# Nanobody variants against a bacterial four helix bundle protein

Target, a bacterial four helix bundle protein: MQDFRNLEVWKLAHQFTLIVYEVTKVFPGDERFGLVSQLRRASCSIGSNLAEGCGRGSDADFARFVQMSQGSASEVDYQLLLSRDLGFLPDEEYQTITEKLGSTRRMLNALLSRLRKS

Starting nanobody (VHH): QVQLVESGGGLVQAGGSLRLSCAASGSTLGLHSMGWYRQAPGKQRELVAAIYPSGIPLYGDFVKGRFTISRGNAKNTVYLQMNSLSVEDTAVYYCAASTGERRGGGYAYWGQGTQVTVSS

Predicted structure:
């Protein structure tokens, strides 16, 4: 078992989540328990699943949690698109944030591939 | 009602450094993020760096650790330290600030821009 704090993909996911919290602070108040809550939960789940996977006793278990992180990243991808299309997230910020999510997803894919070959 | 004034642009040799400054004045209480965008001729405008009230930054991927955004003591000024400049960084750099509510993208403020030219 390893400390999730040492995973590079966790570091990216954590920083991404902090950005999501910042950008959602200015979403309309009507969305506090809607899209704001959904985005924060899904982004936090990326890092949370990685941390839980690090606490498991096998690479097979760890891989399942990495897949859960991938699922959460896909959910965030949609919710960011929705946020842009509803006018809550400006186009240039959306593009940059989506690039950061993309980098995180590529690292999740690489980690999963490594775990499955073990 | 918010005015943004950029300074610090100019001509610099490749590998050199520049520091851009942007001061916000007027009704600044509603501002949330402040930052820098750039546009080269014939290209789309792109985010260089933004900084949120917490101090958390967001950088475009092309920055690759070469630039640092920071806020001044009064929180109405932002700085962009640009190191290891290359000719690809040549562009007009715009200071921008956003408000606390974003509907339809219409609540951003923009400066007039400052030219950064990197010679080889």
């Amino acid at each position: 078992m390893q400390d999730f704090r040492n995973l590079e993909v966790w570091k990216l996911a954590h920083q991404f989540t902090l950005i999501v919290y910042e950008v959602t602070k200015v979403f309309p108040g009507d969305e506090r328990f809607g899209l704001v809550s959904q985005l924060r939960r899904a982004s936090c789940s990326i890092g949370s699943n990685l941390a839980e996977g690090c606490g498991r006793g096998s690479d097979a278990d760890f891989a399942r949690f990495v897949q859960m992180s991938q699922g959460s990243a896909s959910e965030v991808d949609y919710q960011l698109l929705l946020s842009r299309d509803l006018g809550f997230l400006p186009d240039e910020e959306y593009q940059t944030i989506t690039e950061k999510l993309g980098s995180t997803r590529r690292m999740l894919n690489a980690l999963l591939s490594r775990l499955r070959k073990s | 009602q918010v005015q943004l004034v950029e300074s610090g642009g100019g001509l610099v040799q490749a590998g050199g450094s520049l520091r851009l400054s942007c001061a916000a004045s007027g009704s600044t209480l509603g501002l949330h993020s402040m930052g820098w965008y750039r546009q080269a001729p014939g290209k789309q405008r792109e985010l260089v760096a933004a900084i949120y009230p917490s101090g958390i930054p967001l950088y475009g991927d092309f920055v690759k650790g070469r630039f640092t955004i920071s806020r001044g003591n009064a929180k109405n000024t932002v700085y962009l330290q640009m190191n290891s400049l290359s000719v690809e960084d040549t562009a007009v750099y715009y200071c921008a600030a956003s408000t606390g509510e974003r509907r339809g993208g219409g609540y951003a403020y923009w400066g007039q821009g400052t030219q950064v030219t990197v010679s080889s």

The site lay mainly on two helical stretches, target L18 to V26 and E92 to K100, which mix hydrophobic side chains with several glutamates. At the start, the nanobody met the first through H32 in CDR1 and Y52, S54 and I56 in CDR2. Y52 and L58 spanned both stretches, while Y59 and framework residues Y37, R45, L47 and D61 faced the second. In CDR3, R102 rested against target P90.

All structures and binding outcomes here were computed, and none was measured. Residues are numbered sequentially along each chain, not by an antibody scheme, and belong to the nanobody unless marked as the target's. Each mutant was made from, and compared with, the best design so far, called the template.

Mutant 1. Y59D, in CDR2, left predicted binding unchanged and was not kept. The backbone hydrogen bond to target K100 survived, and the aspartate added a salt bridge to that lysine. D61 gained a backbone hydrogen bond to target E99, but L58 lost its packing against target K100, so the changes may have offset one another.

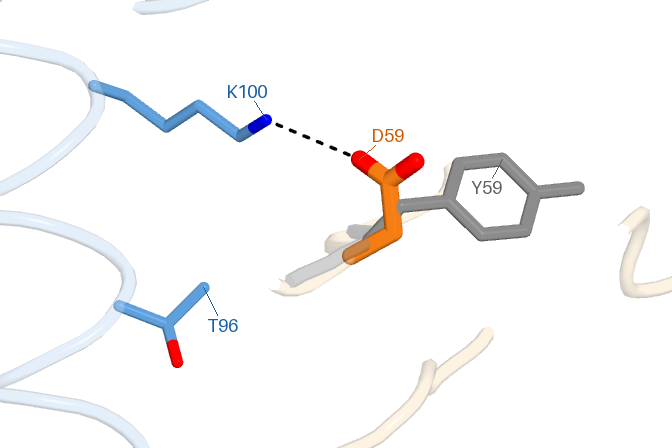
Y59D beside target T96 and K100, with the old side chain in gray, the new one in orange and target residues in blue. Here and below, any dashes link polar atoms that lie close in one sampled model; the text follows the consensus of the predictions, so the two can differ.

Mutant 2. I56K, in CDR2, gave a predicted loss. Isoleucine had lain against target L18 and E22, whereas lysine kept only the leucine contact and formed no salt bridge with the glutamate. H32 also lost its hydrogen bond to the backbone of target E22. This spot seemed to suit a branched hydrophobic residue better than a long, charged one.

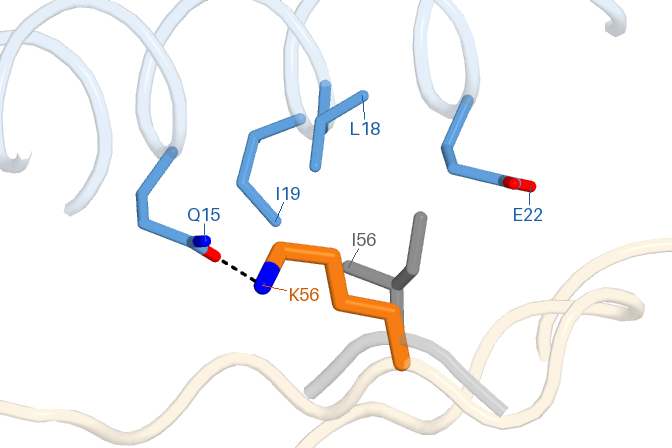
I56K with target Q15, L18, I19 and E22.

Mutant 3. With S33R+R103P, in CDR1 and CDR3, computed binding went down sharply. R33 pressed against target E93, which serine had only grazed, and P103 made a new contact with target P28. However, the nanobody shifted and L58 came away from target I97. The added contacts may have come at the expense of the overall fit.

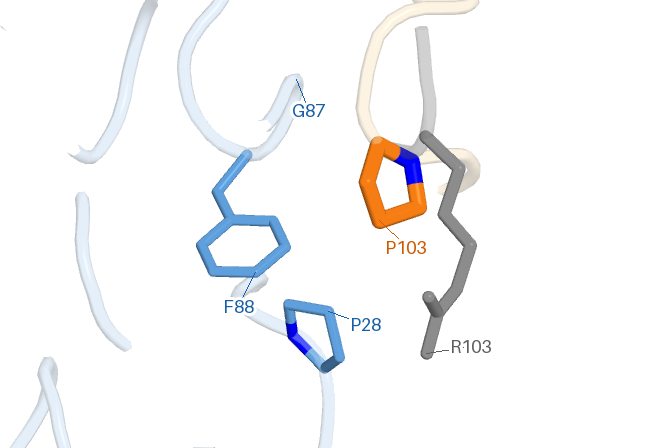
R103P with target P28, G87 and F88.

Mutant 4. H32L+R102N underperformed in silico. Leucine stayed against target V26 but could not replace the histidine's hydrogen bond to the backbone of target E22, and asparagine gave up the arginine's contact with target P90. A new hydrogen bond from Y107 to target E93 apparently did not compensate. Either mutation could have been responsible.

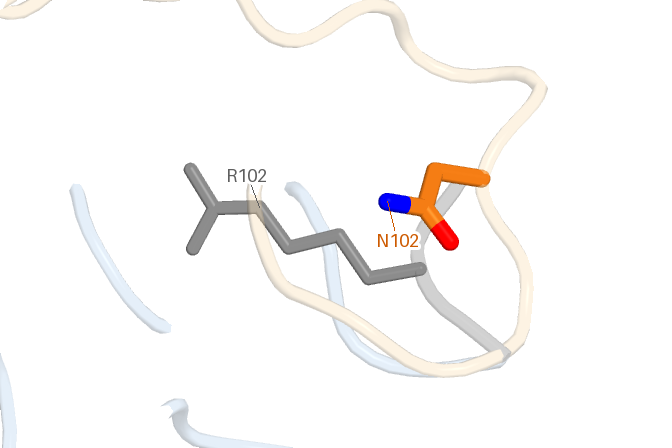
R102N, with the old binder laid onto the new pose and no target residue near enough to draw.

Mutant 5. Y52L+R103L produced a large predicted loss, and the mutant could not be placed reliably on the target. Y52 had packed against target E22 and V23 and hydrogen-bonded to target E93, while R103 had no stable contact. Removing the tyrosine was therefore the likelier cause, though it was not isolated.

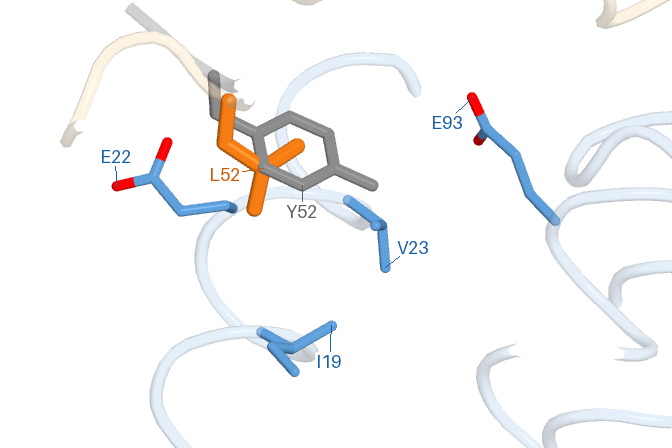
Y52L with target I19, E22, V23 and E93.

Mutant 6. P57M+S98T, in CDR2 and CDR3, improved predicted binding and became the template. Position 57 only brushed target I19 before and after, and neither residue at 98 held a contact. Elsewhere, G105 gained a backbone-to-backbone hydrogen bond with target G87. An indirect effect on loop shape was plausible, but could not be assigned to either mutation.

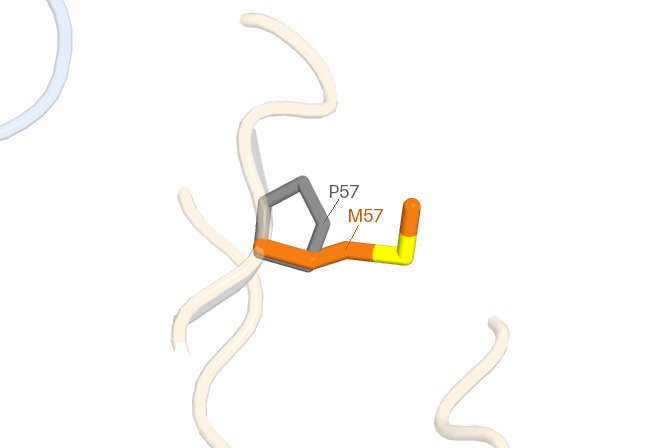
P57M, with no target residue near enough to draw.

Mutant 7. Y52P+G104N greatly reduced predicted binding, and no dependable pose emerged. G104, in CDR3, had only skimmed target G87. Proline at 52 removed the side chain that met target E22, V23 and E93, and may also have distorted the CDR2 backbone.

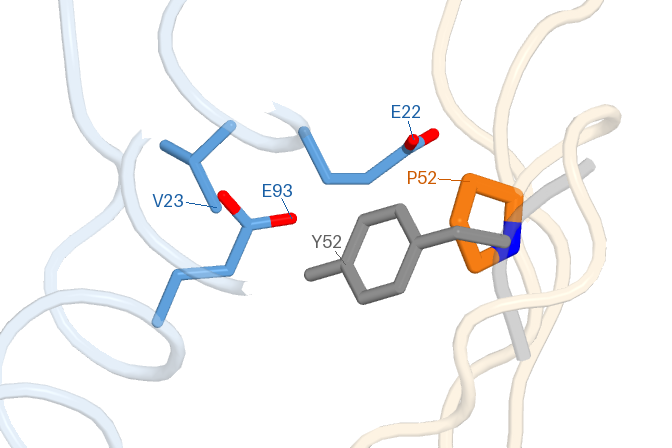
Y52P with target E22, V23 and E93.

Mutant 8. H32Y+Y52R also sent computed binding far down, leaving the pose uncertain. Both original residues had engaged target E22, with H32 also covering target V26. Although arginine might seem a match for target E22 and E93, its charge did not sustain the interface in this pairing.

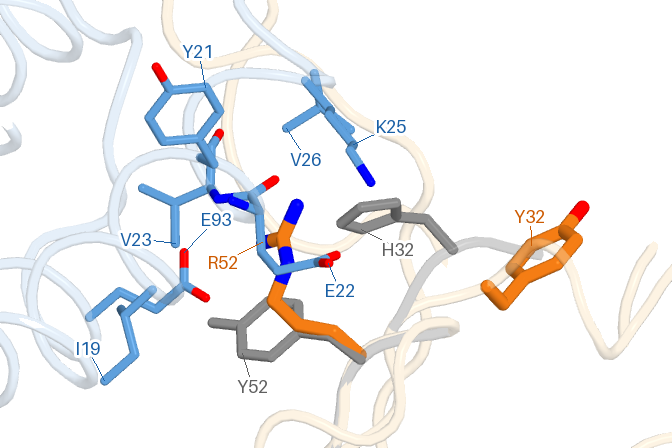
Y52R and H32Y laid onto the earlier design's pose, with target I19, Y21, E22, V23, K25, V26 and E93.

Mutant 9. H32L+G104K performed about as well as the template in silico and was not adopted. L32 lacked the hydrogen bond to target E22 and hardly reached target V26, while K104 found no lasting partner. The histidine's hydrogen bond thus appeared dispensable in this background, which cautioned against blaming H32L alone for mutant 4.

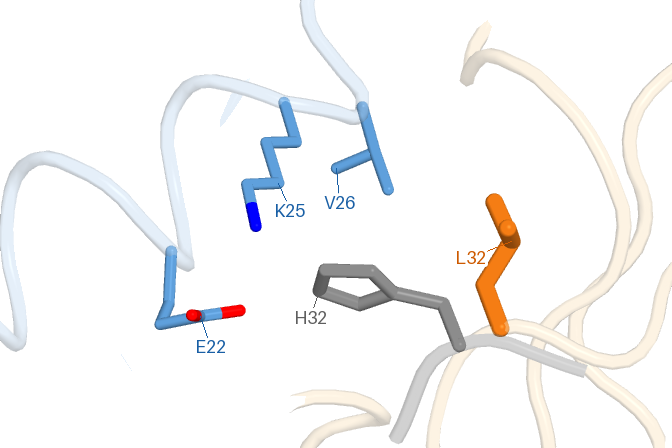
H32L with target E22, K25 and V26.

Mutant 10. G104N alone made no appreciable difference to predicted binding, so the template stayed. Asparagine, like glycine, only grazed target G87. This pointed to Y52P as the damaging mutation in mutant 7.

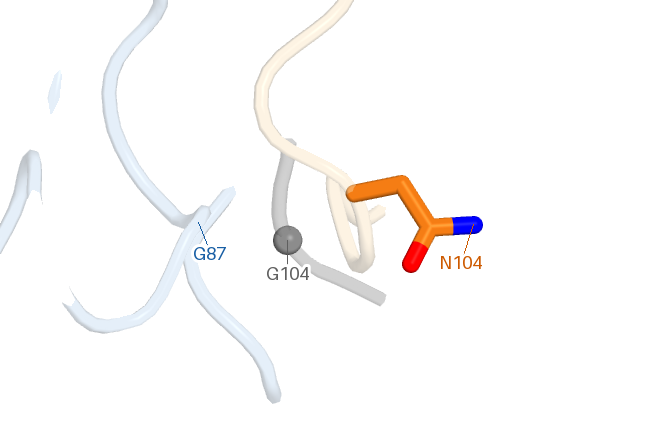
G104N near target G87, with the old binder laid onto the new pose.

Mutant 11. A large predicted loss followed L58F+Y107F. L58 had nestled among target I19, T96, I97 and K100, but phenylalanine kept only the first two, perhaps because its rigid ring fitted poorly. In CDR3, F107 lost the tyrosine's packing against target E93, and the salt bridge from R45 to target E92 also disappeared. The effects of the two mutations were not separated.

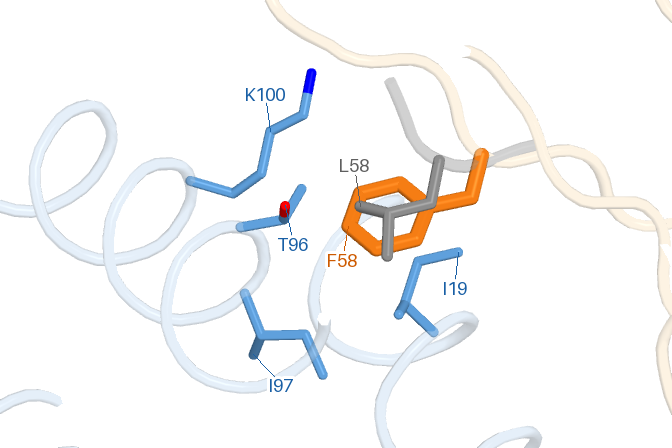
L58F with target I19, T96, I97 and K100.

Mutant 12. With R102I, computed binding stayed level, and the mutation was not carried forward. In this template the arginine only brushed target V26, F27 and P28. Isoleucine packed against target V26, F88 and P90 and made a backbone-to-backbone hydrogen bond with that valine. Y37 and Y107 replaced Y52 as hydrogen-bond partners of target E93. The richer contacts did not explain the flat outcome.

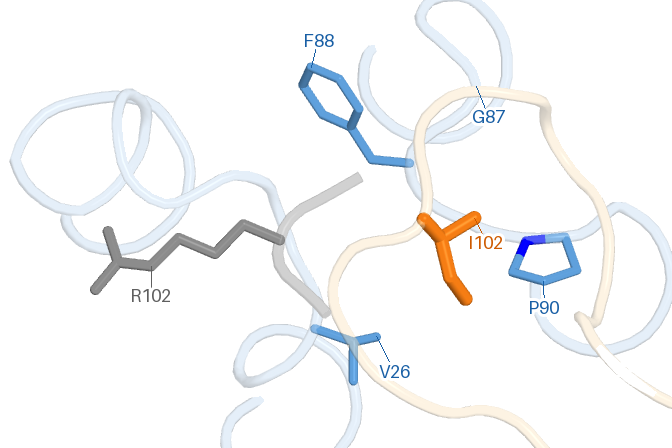
R102I with target V26, G87, F88 and P90, the old binder laid onto the new pose.

Mutant 13. Y59E+E101K left predicted binding unchanged and the template in place. Position 59 again kept its hydrogen bond to target K100, as suits a contact made by the backbone. In CDR3, E101 had grazed target V26, and lysine lay just as lightly against target K25, V26, F27 and G29, probably too loosely for the charge reversal to matter.

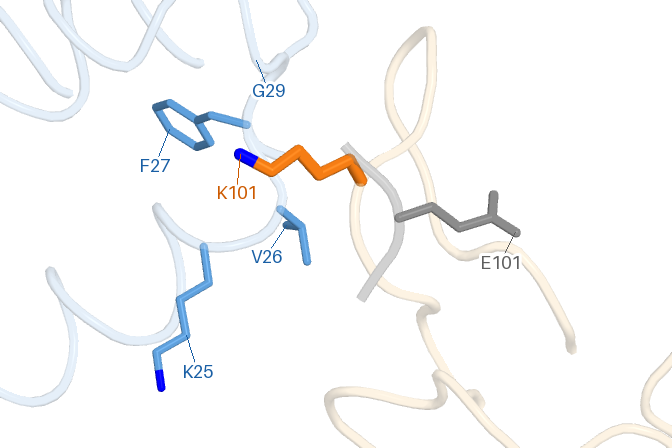
E101K with target K25, V26, F27 and G29.

Mutant 14. P53S, in CDR2, brought a predicted gain and became the template. Proline had made marginal contact with target E22 and serine made no consistent contact, so direct interactions did not explain the gain. Releasing proline's backbone constraint may have helped the loop settle.

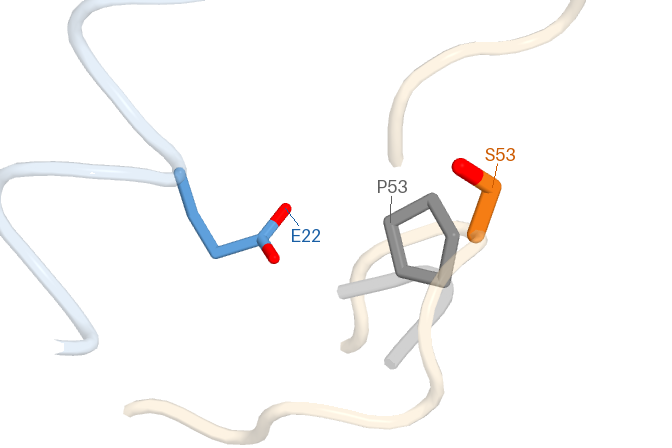
P53S with target E22.

Mutant 15. G100E+R102S, both in CDR3, outperformed the template in silico and replaced it. E100 lightly touched target K25 as well as target V26, which glycine had grazed. R102 had by now acquired packing against target V26 and P90, a backbone hydrogen bond with that valine and a salt bridge to target E93, all of which serine gave up. The pose shifted: H32 packed against target E22, and Y37 gained packing and a hydrogen bond at target E93. Y52 released target V23 and E93, and E101 left target P28. The benefit may have come from this reseating, with neither mutation isolated.

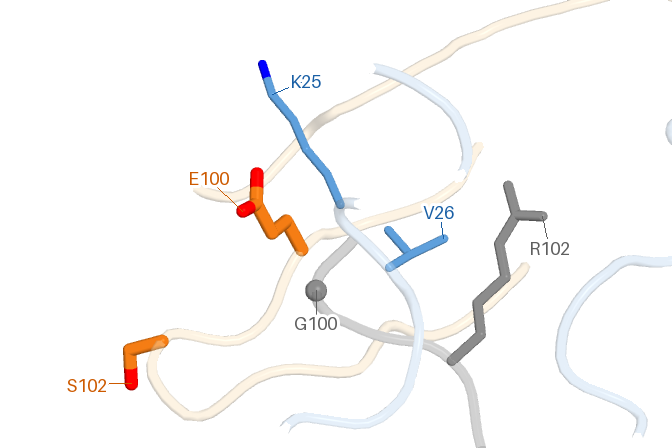
R102S and G100E near target K25 and V26, with the old binder laid onto the new pose.

Mutant 16. T98S+E100D drove computed binding steeply down. T98 had come to rest against target V26, a contact that serine, lacking the methyl group, did not keep. The shorter aspartate lost the light touch on target K25 and V26, and G105 lost the backbone hydrogen bond it now made with target F27. New contacts from Y52 to target V23 and Y107 to target E93 apparently could not offset a looser CDR3.

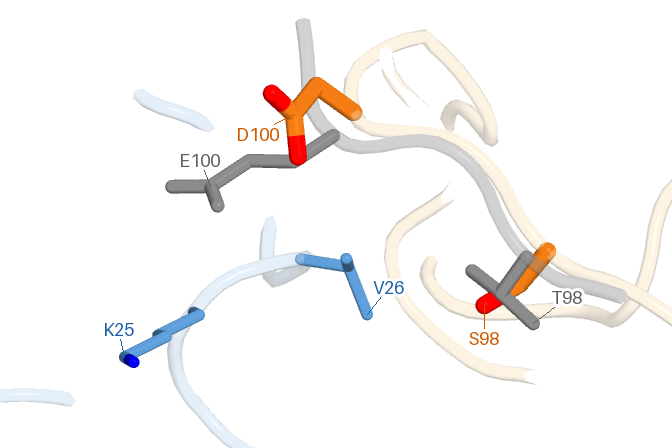
E100D and T98S with target K25 and V26.

Mutant 17. Predicted binding was reduced by I56V+G106N. Valine retained the packing against target L18 and E22 and added target I19. In CDR3, position 106 traded a faint contact with target V26 for faint ones with target G87, L89 and P90. The cost may have arisen elsewhere, since L47 left target E92 and G105 lost its bond to target F27.

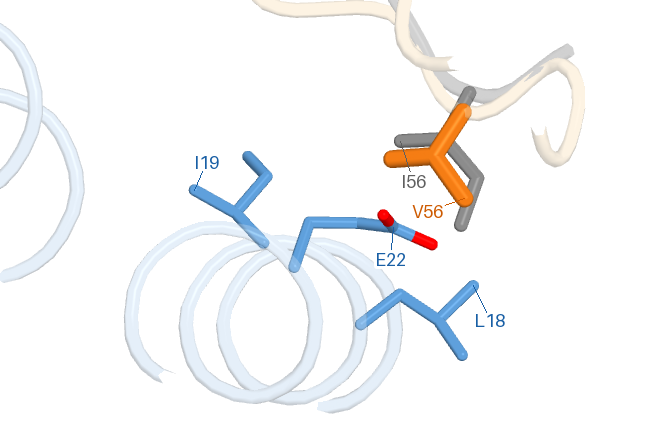
I56V with target L18, I19 and E22.

Mutant 18. H32Y+Y52L underperformed by a wide margin in silico, with no trustworthy pose. H32 had hydrogen-bonded to the backbone of target E22 and packed against target E22, K25 and V26, while Y52 leaned on the same glutamate. Each mutation had appeared in an earlier mutant with an uncertain pose, but neither was tested alone.

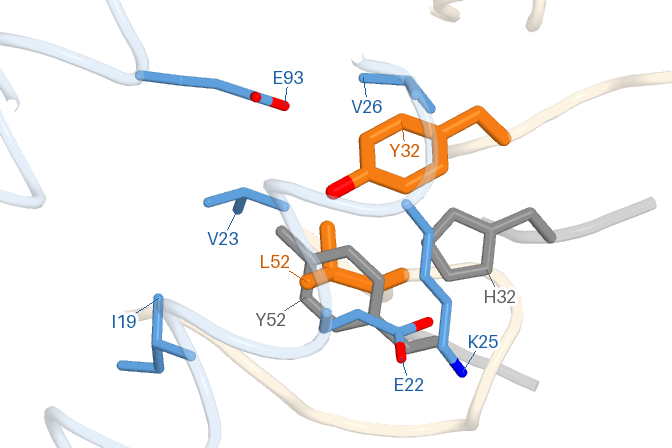
H32Y and Y52L with target I19, E22, V23, K25, V26 and E93.

Mutant 19. S54D+L58M gave a large predicted loss. Aspartate replaced the serine's hydrogen bond to target E22 with a close approach of two negative charges. Methionine kept the contacts with target I19, T96 and K100 and added target I97, and Y52 regained target V23. Meanwhile L47 parted from target E92, and G105 from target F27. Repulsion was the more obvious explanation, although L58M could have contributed.

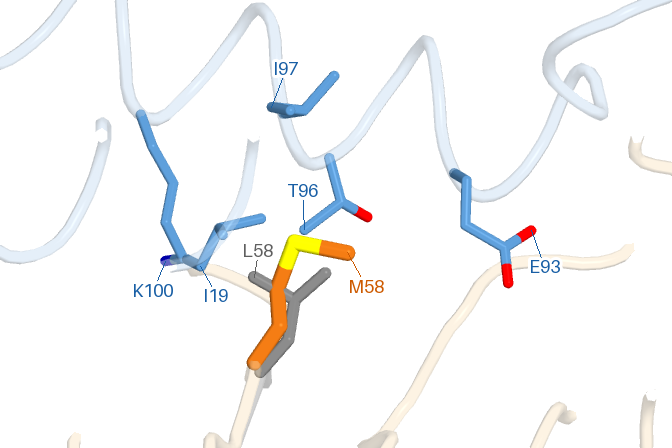
L58M with target I19, E93, T96, I97 and K100.

The best design overall was mutant 15, which carried P53S+P57M+S98T+G100E+R102S. It far outperformed the starting nanobody in silico, and its interface was predicted with confidence.

Final sequence: QVQLVESGGGLVQAGGSLRLSCAASGSTLGLHSMGWYRQAPGKQRELVAAIYSSGIMLYGDFVKGRFTISRGNAKNTVYLQMNSLSVEDTAVYYCAATTEESRGGGYAYWGQGTQVTVSS

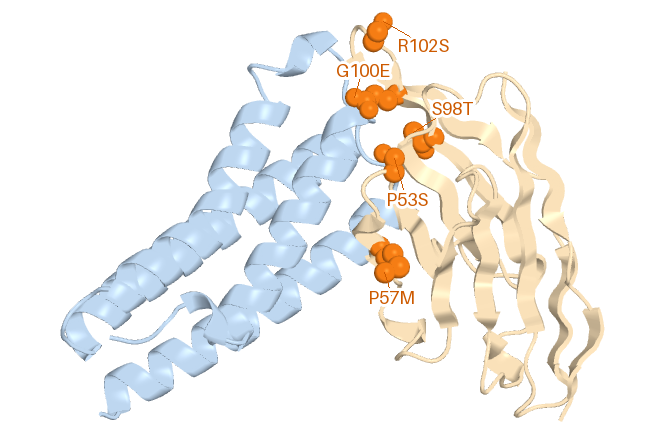
The final complex, with the target in pale blue, the binder in pale orange and side chains that differ from the start as orange spheres.

Against this target, the predictions favored aliphatic side chains at the hydrophobic spots: I56 against target L18 and E22, and L58 across target I19, T96 and K100. Around target E22 they favored a small, neutral hydrogen-bond donor at 54, tyrosine at 52 and histidine at 32, although leucine at 32 was tolerated once. The framework carried much of the other helix, with Y37 at target E93, a positive R45 at target E92, L47 against target E92 and T96, and a negative D61 at target K100. Position 59 bonded through its backbone and accepted acidic side chains.

In the loops, the predictions favored serine over proline at 53, and the pairs M57 with T98 and E100 with S102. In the best design, T98 lay against target V26 and the G105 backbone bonded to target F27. The predictions argued against lysine at 56 and against replacing Y52, since every mutant without it lacked a reliable pose. On the evidence of paired mutations only, they also disfavored an acid at 54, phenylalanine at 58, shortening T98 and E100, and changes that broke the G105 bond. Extra contacts alone were a poor guide to a predicted gain.